Nanobody side-chain swaps against the riboflavin biosynthesis protein RibT

The nanobody covers a largely helical surface of Fructilactobacillus RibT, where nonpolar side chains lie among charged ones. All structures and binding effects described here are computed, and none has been measured.

Target: MLYKYRPEHEKVILGILTLTRRTEQVHYLPEELAWYADSKKRALYLWKDQFDNWAGVIGVEVTHHCLLVRKIILTPDAETYFNVFRILDNIRELYPNQPVIGTLQNQEVITRWERTTNE

Starting nanobody: QVQLVESGGGVVQPGRSLRLSCAASGSISSLLRVGWYRQAPGKQRELVASINVPLSAINYADSVKGRFTISRDNSKNTMYLQMNSLKPEDTAVYYCYAVYVYKDSSGLLVLDTYWGQGTQVTVSS

Folding the sequences together gives this model.
Amino acid sequence: MLYKYRPEHEKVILGILTLTRRTEQVHYLPEELAWYADSKKRALYLWKDQFDNWAGVIGVEVTHHCLLVRKIILTPDAETYFNVFRILDNIRELYPNQPVIGTLQNQEVITRWERTTNE
Amino acid sequence: QVQLVESGGGVVQPGRSLRLSCAASGSISSLLRVGWYRQAPGKQRELVASINVPLSAINYADSVKGRFTISRDNSKNTMYLQMNSLKPEDTAVYYCYAVYVYKDSSGLLVLDTYWGQGTQVTVSS
Repeated sequence: MLYKYRPEHEKVILGILTLTRRTEQVHYLPEELAWYADSKKRALYLWKDQFDNWAGVIGVEVTHHCLLVRKIILTPDAETYFNVFRILDNIRELYPNQPVIGTLQNQEVITRWERTTNE
Repeated sequence: QVQLVESGGGVVQPGRSLRLSCAASGSISSLLRVGWYRQAPGKQRELVASINVPLSAINYADSVKGRFTISRDNSKNTMYLQMNSLKPEDTAVYYCYAVYVYKDSSGLLVLDTYWGQGTQVTVSS
């Protein structure tokens, strides 16, 4: 289940975002959160797994022609292709008239998802 | 300003145990992450164990997994590292650290990392 980020989720989203960051790099996170909040075209989502645990953060940006998935971060126990594909399915439901694209870092998993879904 | 004070280091024989403590002065409600790093002479500082507080998630370095246990006592604002089955390779200065999150006077988020001064652990015959 995807949940649009709200200020009450502040510690949870920071908890997940710090999973992949070195201790010296965490001080940039407030600026990143502010950047997503600074435009209606950008959004952060939290994701709950099937056990009702907060297990993911997804960052997106609406462009003129597509939805750019900028970030997919899952907790180690939830990091599977199955969960990523369920998240991408939910993103498509939220943005049904826009093709989903990724960054250089995540486009491979998005391409694999599209092949699985369209076949 | 947050202060972290380690204790419990010392000299022990291989196979013995030590328990490190880290007392913190910061507000426990602002705590995002706590843990231990260690640094042996001539080596880079490496993560030993950490607690991601909002997620209640614990991470251990592979070299200590199954031998070390990190825990917290919220009533004392203190973190512990129980070190069992100590090896000569565990010889290092152990540093506790904490990441806090708070809002400044303007309401903006600030994340700060604090380090203890370190406590020496020496494992030798």

Numbering runs sequentially along each chain rather than by an antibody scheme. Every swap is in the nanobody, and each design is built from and compared with the incumbent, the best sequence so far.

Design 1. Leu55→Asp in CDR2 and Leu109→Thr in CDR3 replace leucines that rest on target Gly15, Ile16 and Leu19, and on target Glu10 and Pro30, respectively. Computed binding goes down sharply, and no reliable pose emerges. Lost nonpolar packing at either site could be responsible.

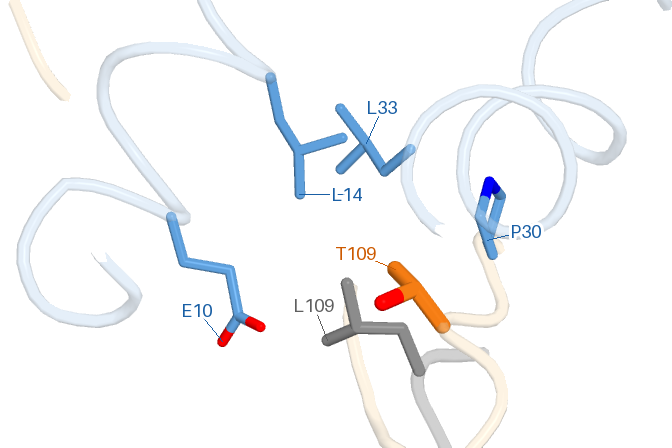
Leu109→Thr overlaid on the incumbent's pose near target Glu10, Leu14 and Pro30, with the old side chain gray, the new one orange and target residues blue. Here and below, any dashes link polar atoms that lie close in one sampled model; the discussion ignores those that don't recur across predictions.

Design 2. Lys103→Arg changes a CDR3 residue that grazes target Glu10. The design is predicted to bind better and becomes the incumbent. Arginine forms a salt bridge with Glu10, probably helped by its longer reach. Nanobody Leu32 and Tyr37 also gain packing on target Lys11 and Thr23, respectively.

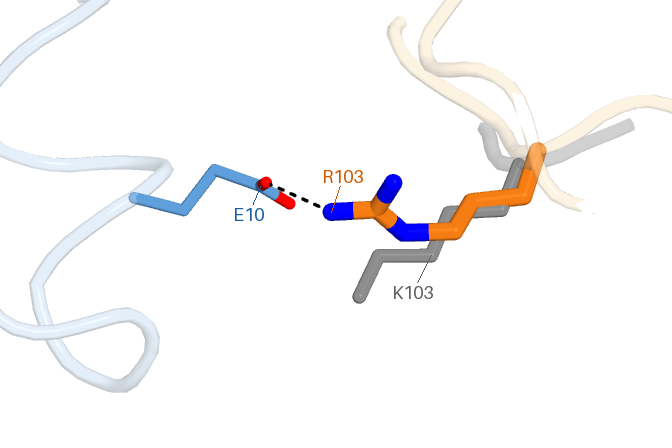
Lys103→Arg beside target Glu10.

Design 3. Ala57→Val enlarges a CDR2 residue with no consistent target contact. Computed binding is essentially unchanged, and the incumbent stays. Valine reaches target Leu19 and Pro76, and hydrogen bonds appear elsewhere, but nanobody Leu32 leaves target Lys11. These changes may offset one another.

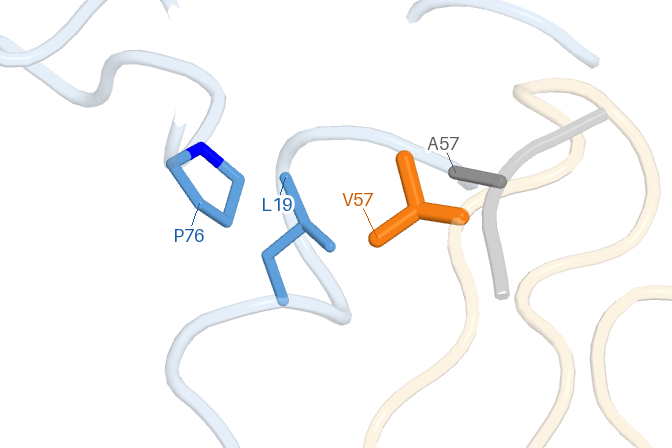
Ala57→Val with target Leu19 and Pro76.

Design 4. Leu32→Asp alters a CDR1 residue lying against target Lys11 and Leu14. The swap is expected to reduce affinity greatly, and the complex cannot be placed with confidence. Despite the nearby lysine, this spot probably needs nonpolar contact, and burying a carboxylate is costly.

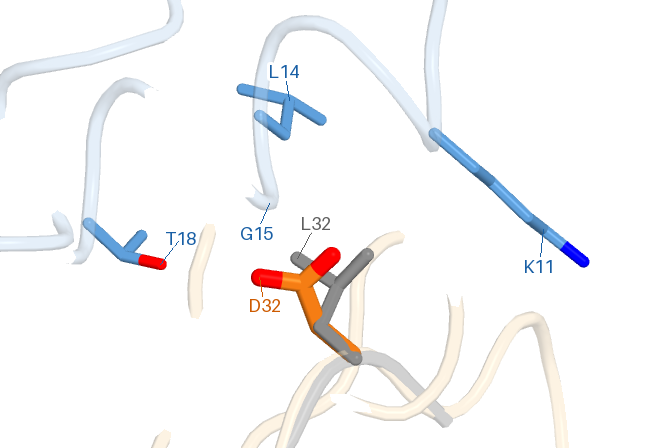
Leu32→Asp overlaid on the incumbent's pose near target Lys11 and Leu14.

Design 5. Arg103→Asn replaces the salt-bridge partner of target Glu10, while Val110→Tyr enlarges a CDR3 residue brushing target Pro30. The design scores far below the incumbent and has no dependable pose. Either the lost charge or the added bulk could explain this.

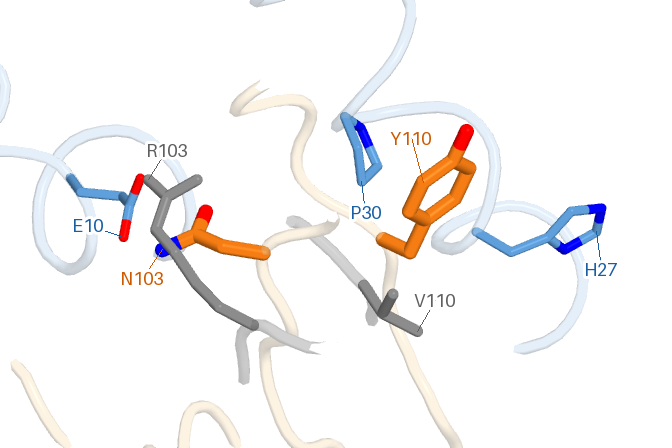
Arg103→Asn and Val110→Tyr overlaid on the incumbent's pose near target Glu10, His27 and Pro30.

Design 6. Leu55→Trp, Arg103→His and Leu111→Phe put rings at three sites. Leu55 contacts target Ile16 and Leu19, Arg103 pairs with target Glu10, and Leu111 in CDR3 covers target Leu14, Val26, Leu29 and Pro30. Predicted binding is much worse, with the pose unresolved. Crowding or loss of the salt bridge may contribute.

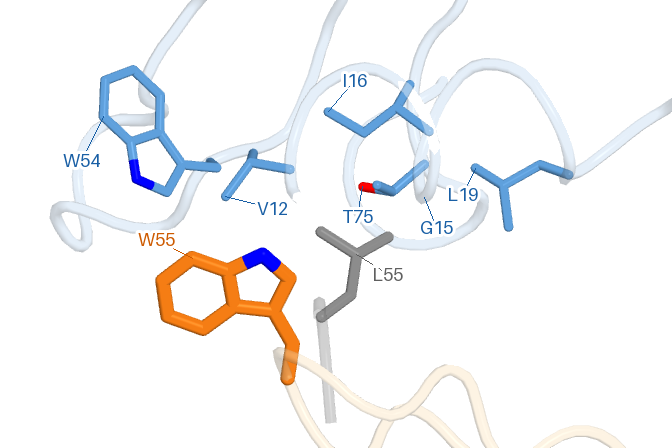
Leu55→Trp overlaid on the incumbent's pose near target Ile16, Leu19 and Trp54.

Design 7. Arg33→Ile, Val53→Ile and Val99→Glu span all three CDRs. Arg33 hydrogen-bonds to the backbone of target Thr18, Val53 has no regular contact, and Val99 skims target Val26. Computed binding goes up, and all three swaps are kept. Glu99 forms a salt bridge with target Arg21, Ile33 lightly touches target Thr18 and Arg21, and Ile53 stays off the target. The pose shifts: nanobody Asn52 gains a hydrogen bond to Thr18, and Leu108 meets target His27 and Tyr28, while some packing on target Thr23 and Leu14 is lost. Better charge matching around Arg21 is plausible, though no swap is tested alone.

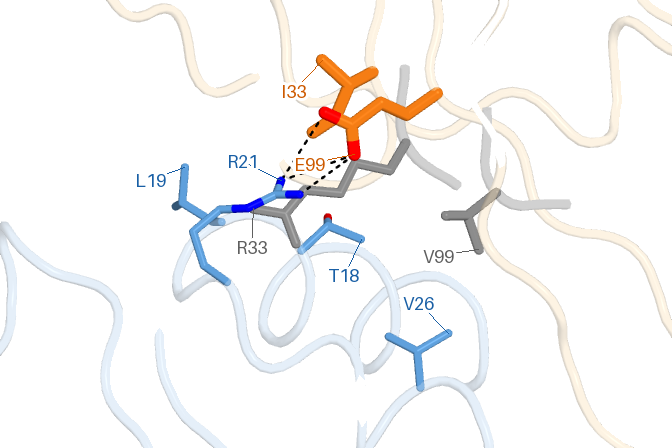
Arg33→Ile and Val99→Glu with target Thr18, Arg21 and Val26.

Design 8. Ala57→Val returns at a position still free of steady contact, joined by Leu108→Tyr, where the CDR3 leucine lies on target His27 and Tyr28. The pair is expected to enhance affinity and is carried forward. Val57 packs against target Leu19, and Tyr108 retains both ring partners. Aromatic packing may help, but valine's earlier neutral result came in another background, so the credit cannot be assigned.

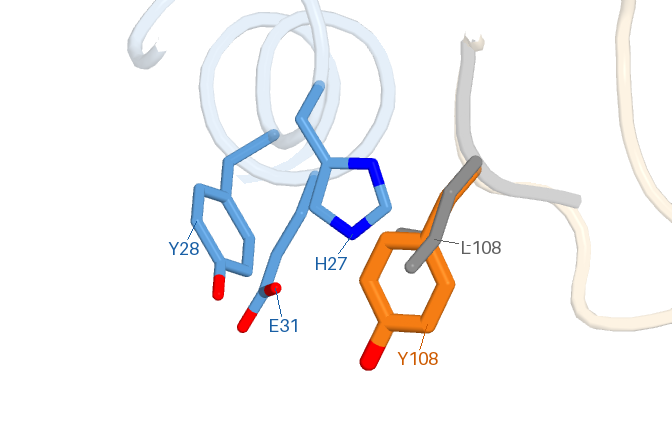
Leu108→Tyr with target His27, Tyr28 and Glu31.

Design 9. Asp104→Pro, Gly107→Arg and Tyr108→His all fall in CDR3. Asp104 and Gly107 only graze target His27 and Pro30, respectively, while Tyr108 sits on target His27 and Tyr28. Computed binding goes down steeply, leaving no trustworthy pose. Adding proline and removing glycine may distort the loop, and histidine offers less nonpolar surface.

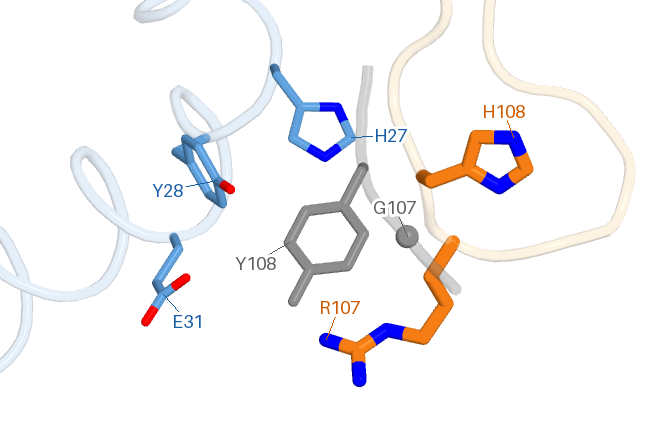
Gly107→Arg and Tyr108→His overlaid on the incumbent's pose near target His27, Tyr28 and Glu31.

Design 10. Asn52→Lys replaces a CDR2 residue hydrogen-bonded to target Thr18 and the Gly15 backbone. Leu109→Phe replaces one that packs on target Val26 and Pro30 and bonds through its backbone to target His27. The design is predicted to bind far worse, and its placement is uncertain. Both larger side chains may fit poorly.

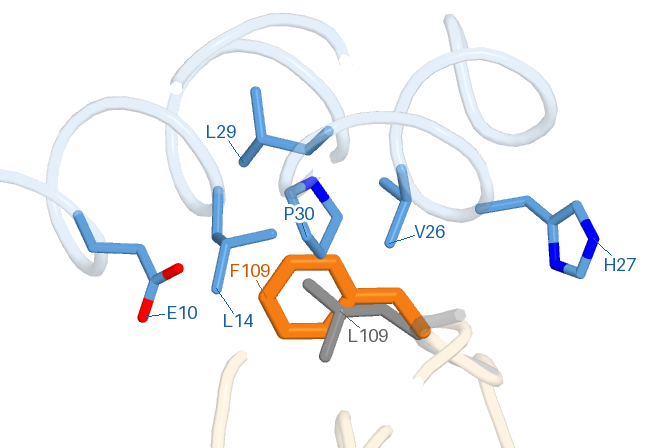
Leu109→Phe overlaid on the incumbent's pose near target Val26, His27 and Pro30.

Design 11. Ile33→Val and Gly107→Leu alter marginal contacts, the first with target Thr18 and Arg21 and the second with target Pro30. The design scores about level with the incumbent, which is retained. Val33 brushes Thr18, while Leu107 packs on target Glu31 and forms a backbone hydrogen bond with it. Why these additions bring no net gain is unclear.

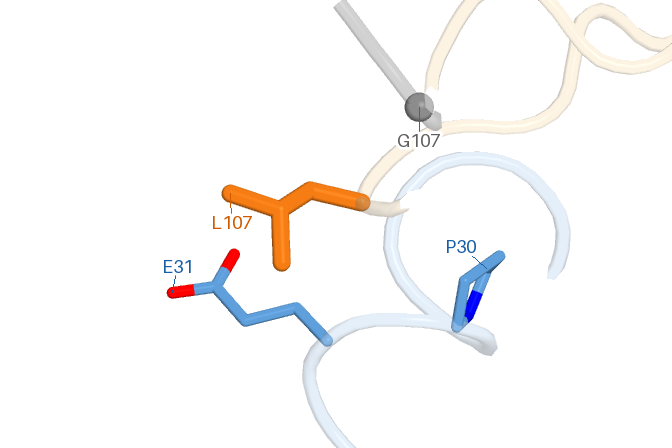
Gly107→Leu near target Pro30 and Glu31, with the old binder overlaid on the new pose.

Design 12. Tyr108→Asn removes the ring lying against target His27 and Tyr28. Computed binding goes down substantially. Asparagine holds no lasting contact, and the nanobody adopts a different pose. This single swap suggests that a large side chain here helps anchor CDR3.

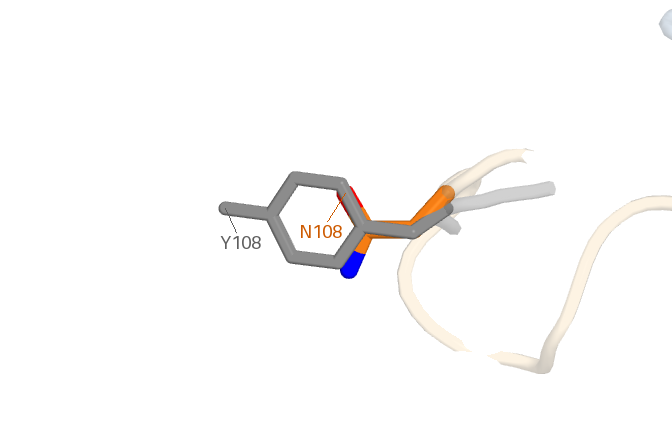
Tyr108→Asn with the old binder overlaid on the new pose and no target residue close enough to draw.

Design 13. Leu32→Gly, Asn52→Ser and Pro54→Val change residues along one target helix: Leu32 contacts its Leu14, Asn52 its Gly15 and Thr18, and Pro54 in CDR2 its Lys11 and Gly15. The design scores well below the incumbent. The nanobody relocates, with Ser52 and Val54 bonding to target Glu79 and Val54 touching target Ile72 and Val84. The swaps together probably remove too much of the original fit.

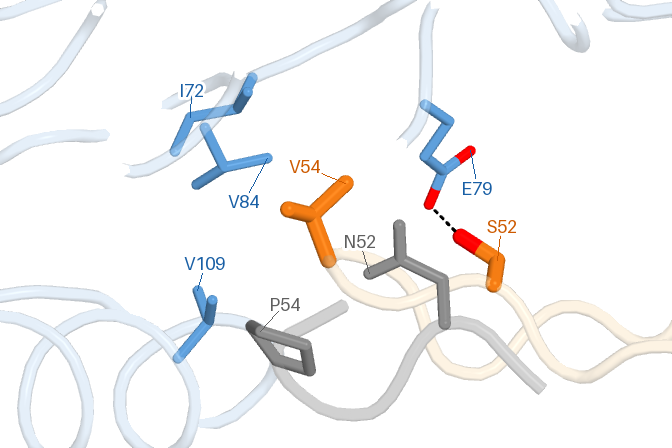
Pro54→Val and Asn52→Ser near target Ile72, Glu79 and Val84, with the old binder overlaid on the new pose.

Design 14. Leu111→Arg puts a charge on a residue that now rests on target Thr18 and Thr23. The swap is expected to reduce affinity markedly. Arginine packs on target Thr23 and Val26, but the nanobody loses Glu99's salt bridge to target Arg21 and Asn52's bond to target Thr18. A long cation apparently disturbs these neighboring interactions.

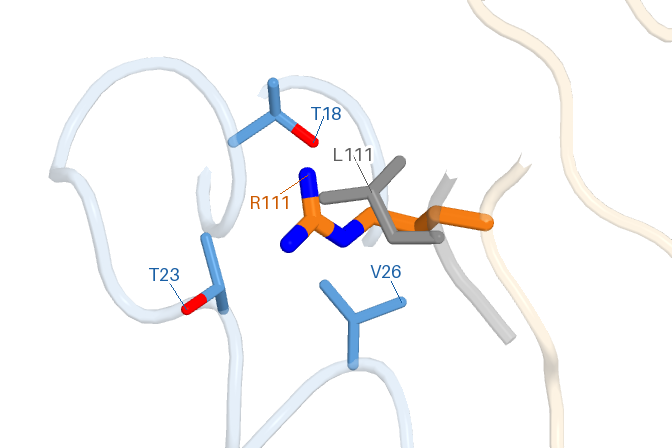
Leu111→Arg with target Thr18, Thr23 and Val26.

Design 15. Ile33→Arg, Leu55→Ile and Tyr108→Glu replace a light contact with target Thr18 and Arg21, packing on target Gly15, Ile16 and Leu19, and packing on target His27 and Tyr28, respectively. Predicted binding is much worse. Ile55 adds target Val12 and Trp54 to those contacts, but Arg33 finds no steady partner. Glu108 bonds to His27 yet lies near the like-charged target Glu31. Nanobody Glu99 loses its salt bridge, and Leu109 its bond to the His27 backbone. Charge mismatch may outweigh the extra packing.

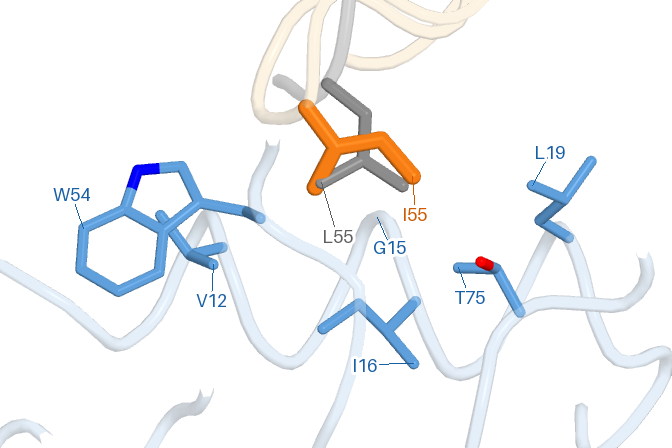
Leu55→Ile among target Val12, Gly15, Ile16, Leu19 and Trp54.

Design 16. Pro54→Thr and Leu55→Lys change adjacent residues that together cover target Lys11, Gly15, Ile16 and Leu19. Computed binding goes down heavily, and no credible pose is found. Lysine likely suits this nonpolar patch poorly, and losing proline may loosen CDR2.

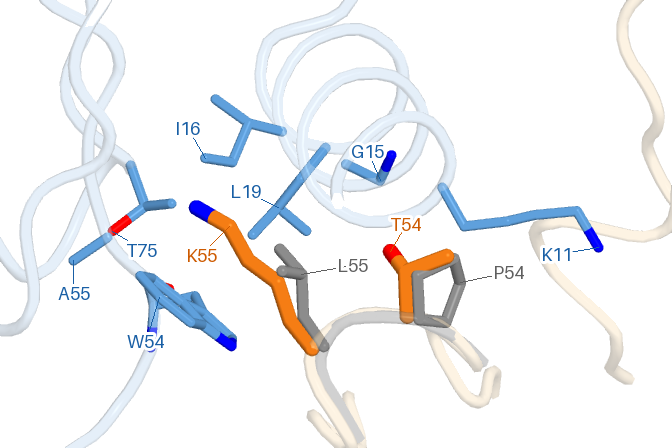
Leu55→Lys and Pro54→Thr overlaid on the incumbent's pose near target Lys11, Gly15, Ile16 and Leu19.

Design 8 is the best overall, with a confidently modelled interface and much better predicted binding than the start. It carries Arg33→Ile, Val53→Ile, Ala57→Val, Val99→Glu, Lys103→Arg and Leu108→Tyr.

Final nanobody: QVQLVESGGGVVQPGRSLRLSCAASGSISSLLIVGWYRQAPGKQRELVASINIPLSVINYADSVKGRFTISRDNSKNTMYLQMNSLKPEDTAVYYCYAEYVYRDSSGYLVLDTYWGQGTQVTVSS

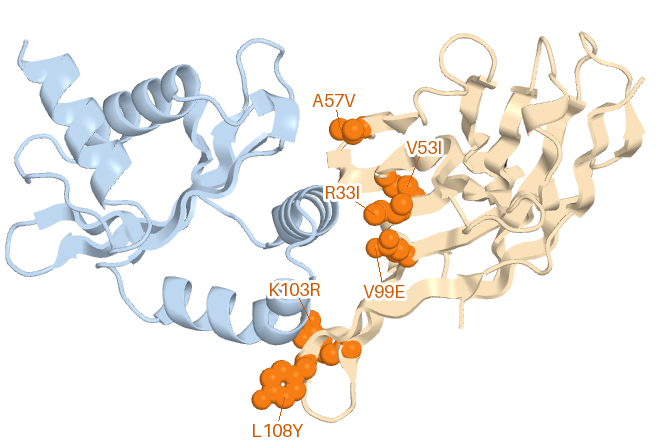
The final complex, with the target pale blue, the nanobody pale orange and side chains that differ from the start as orange spheres.

The predictions favor nonpolar cover for the first target helix: nanobody Leu32 on its Leu14, Pro54 on Lys11 and Gly15, and Leu55 and Val57 around Ile16 and Leu19. Compact, polar Asn52 supplies hydrogen bonds to target Gly15 and Thr18, and acidic Glu99 pairs with target Arg21. CDR3 does best with a large ring, Tyr108, against target His27 and Tyr28, Leu109 on target Val26 and Pro30, and Leu111 on target Thr18 and Thr23. Arg103 helps when introduced, although its salt bridge is not among the final interface's main contacts.

The clearest things to avoid are an acid at nanobody position 32, a small polar residue at 108 and a long cation at 111. Every design altering 52, 54, 55 or 109 is also predicted to bind far worse, but each carries several swaps, so the individual tolerances remain uncertain.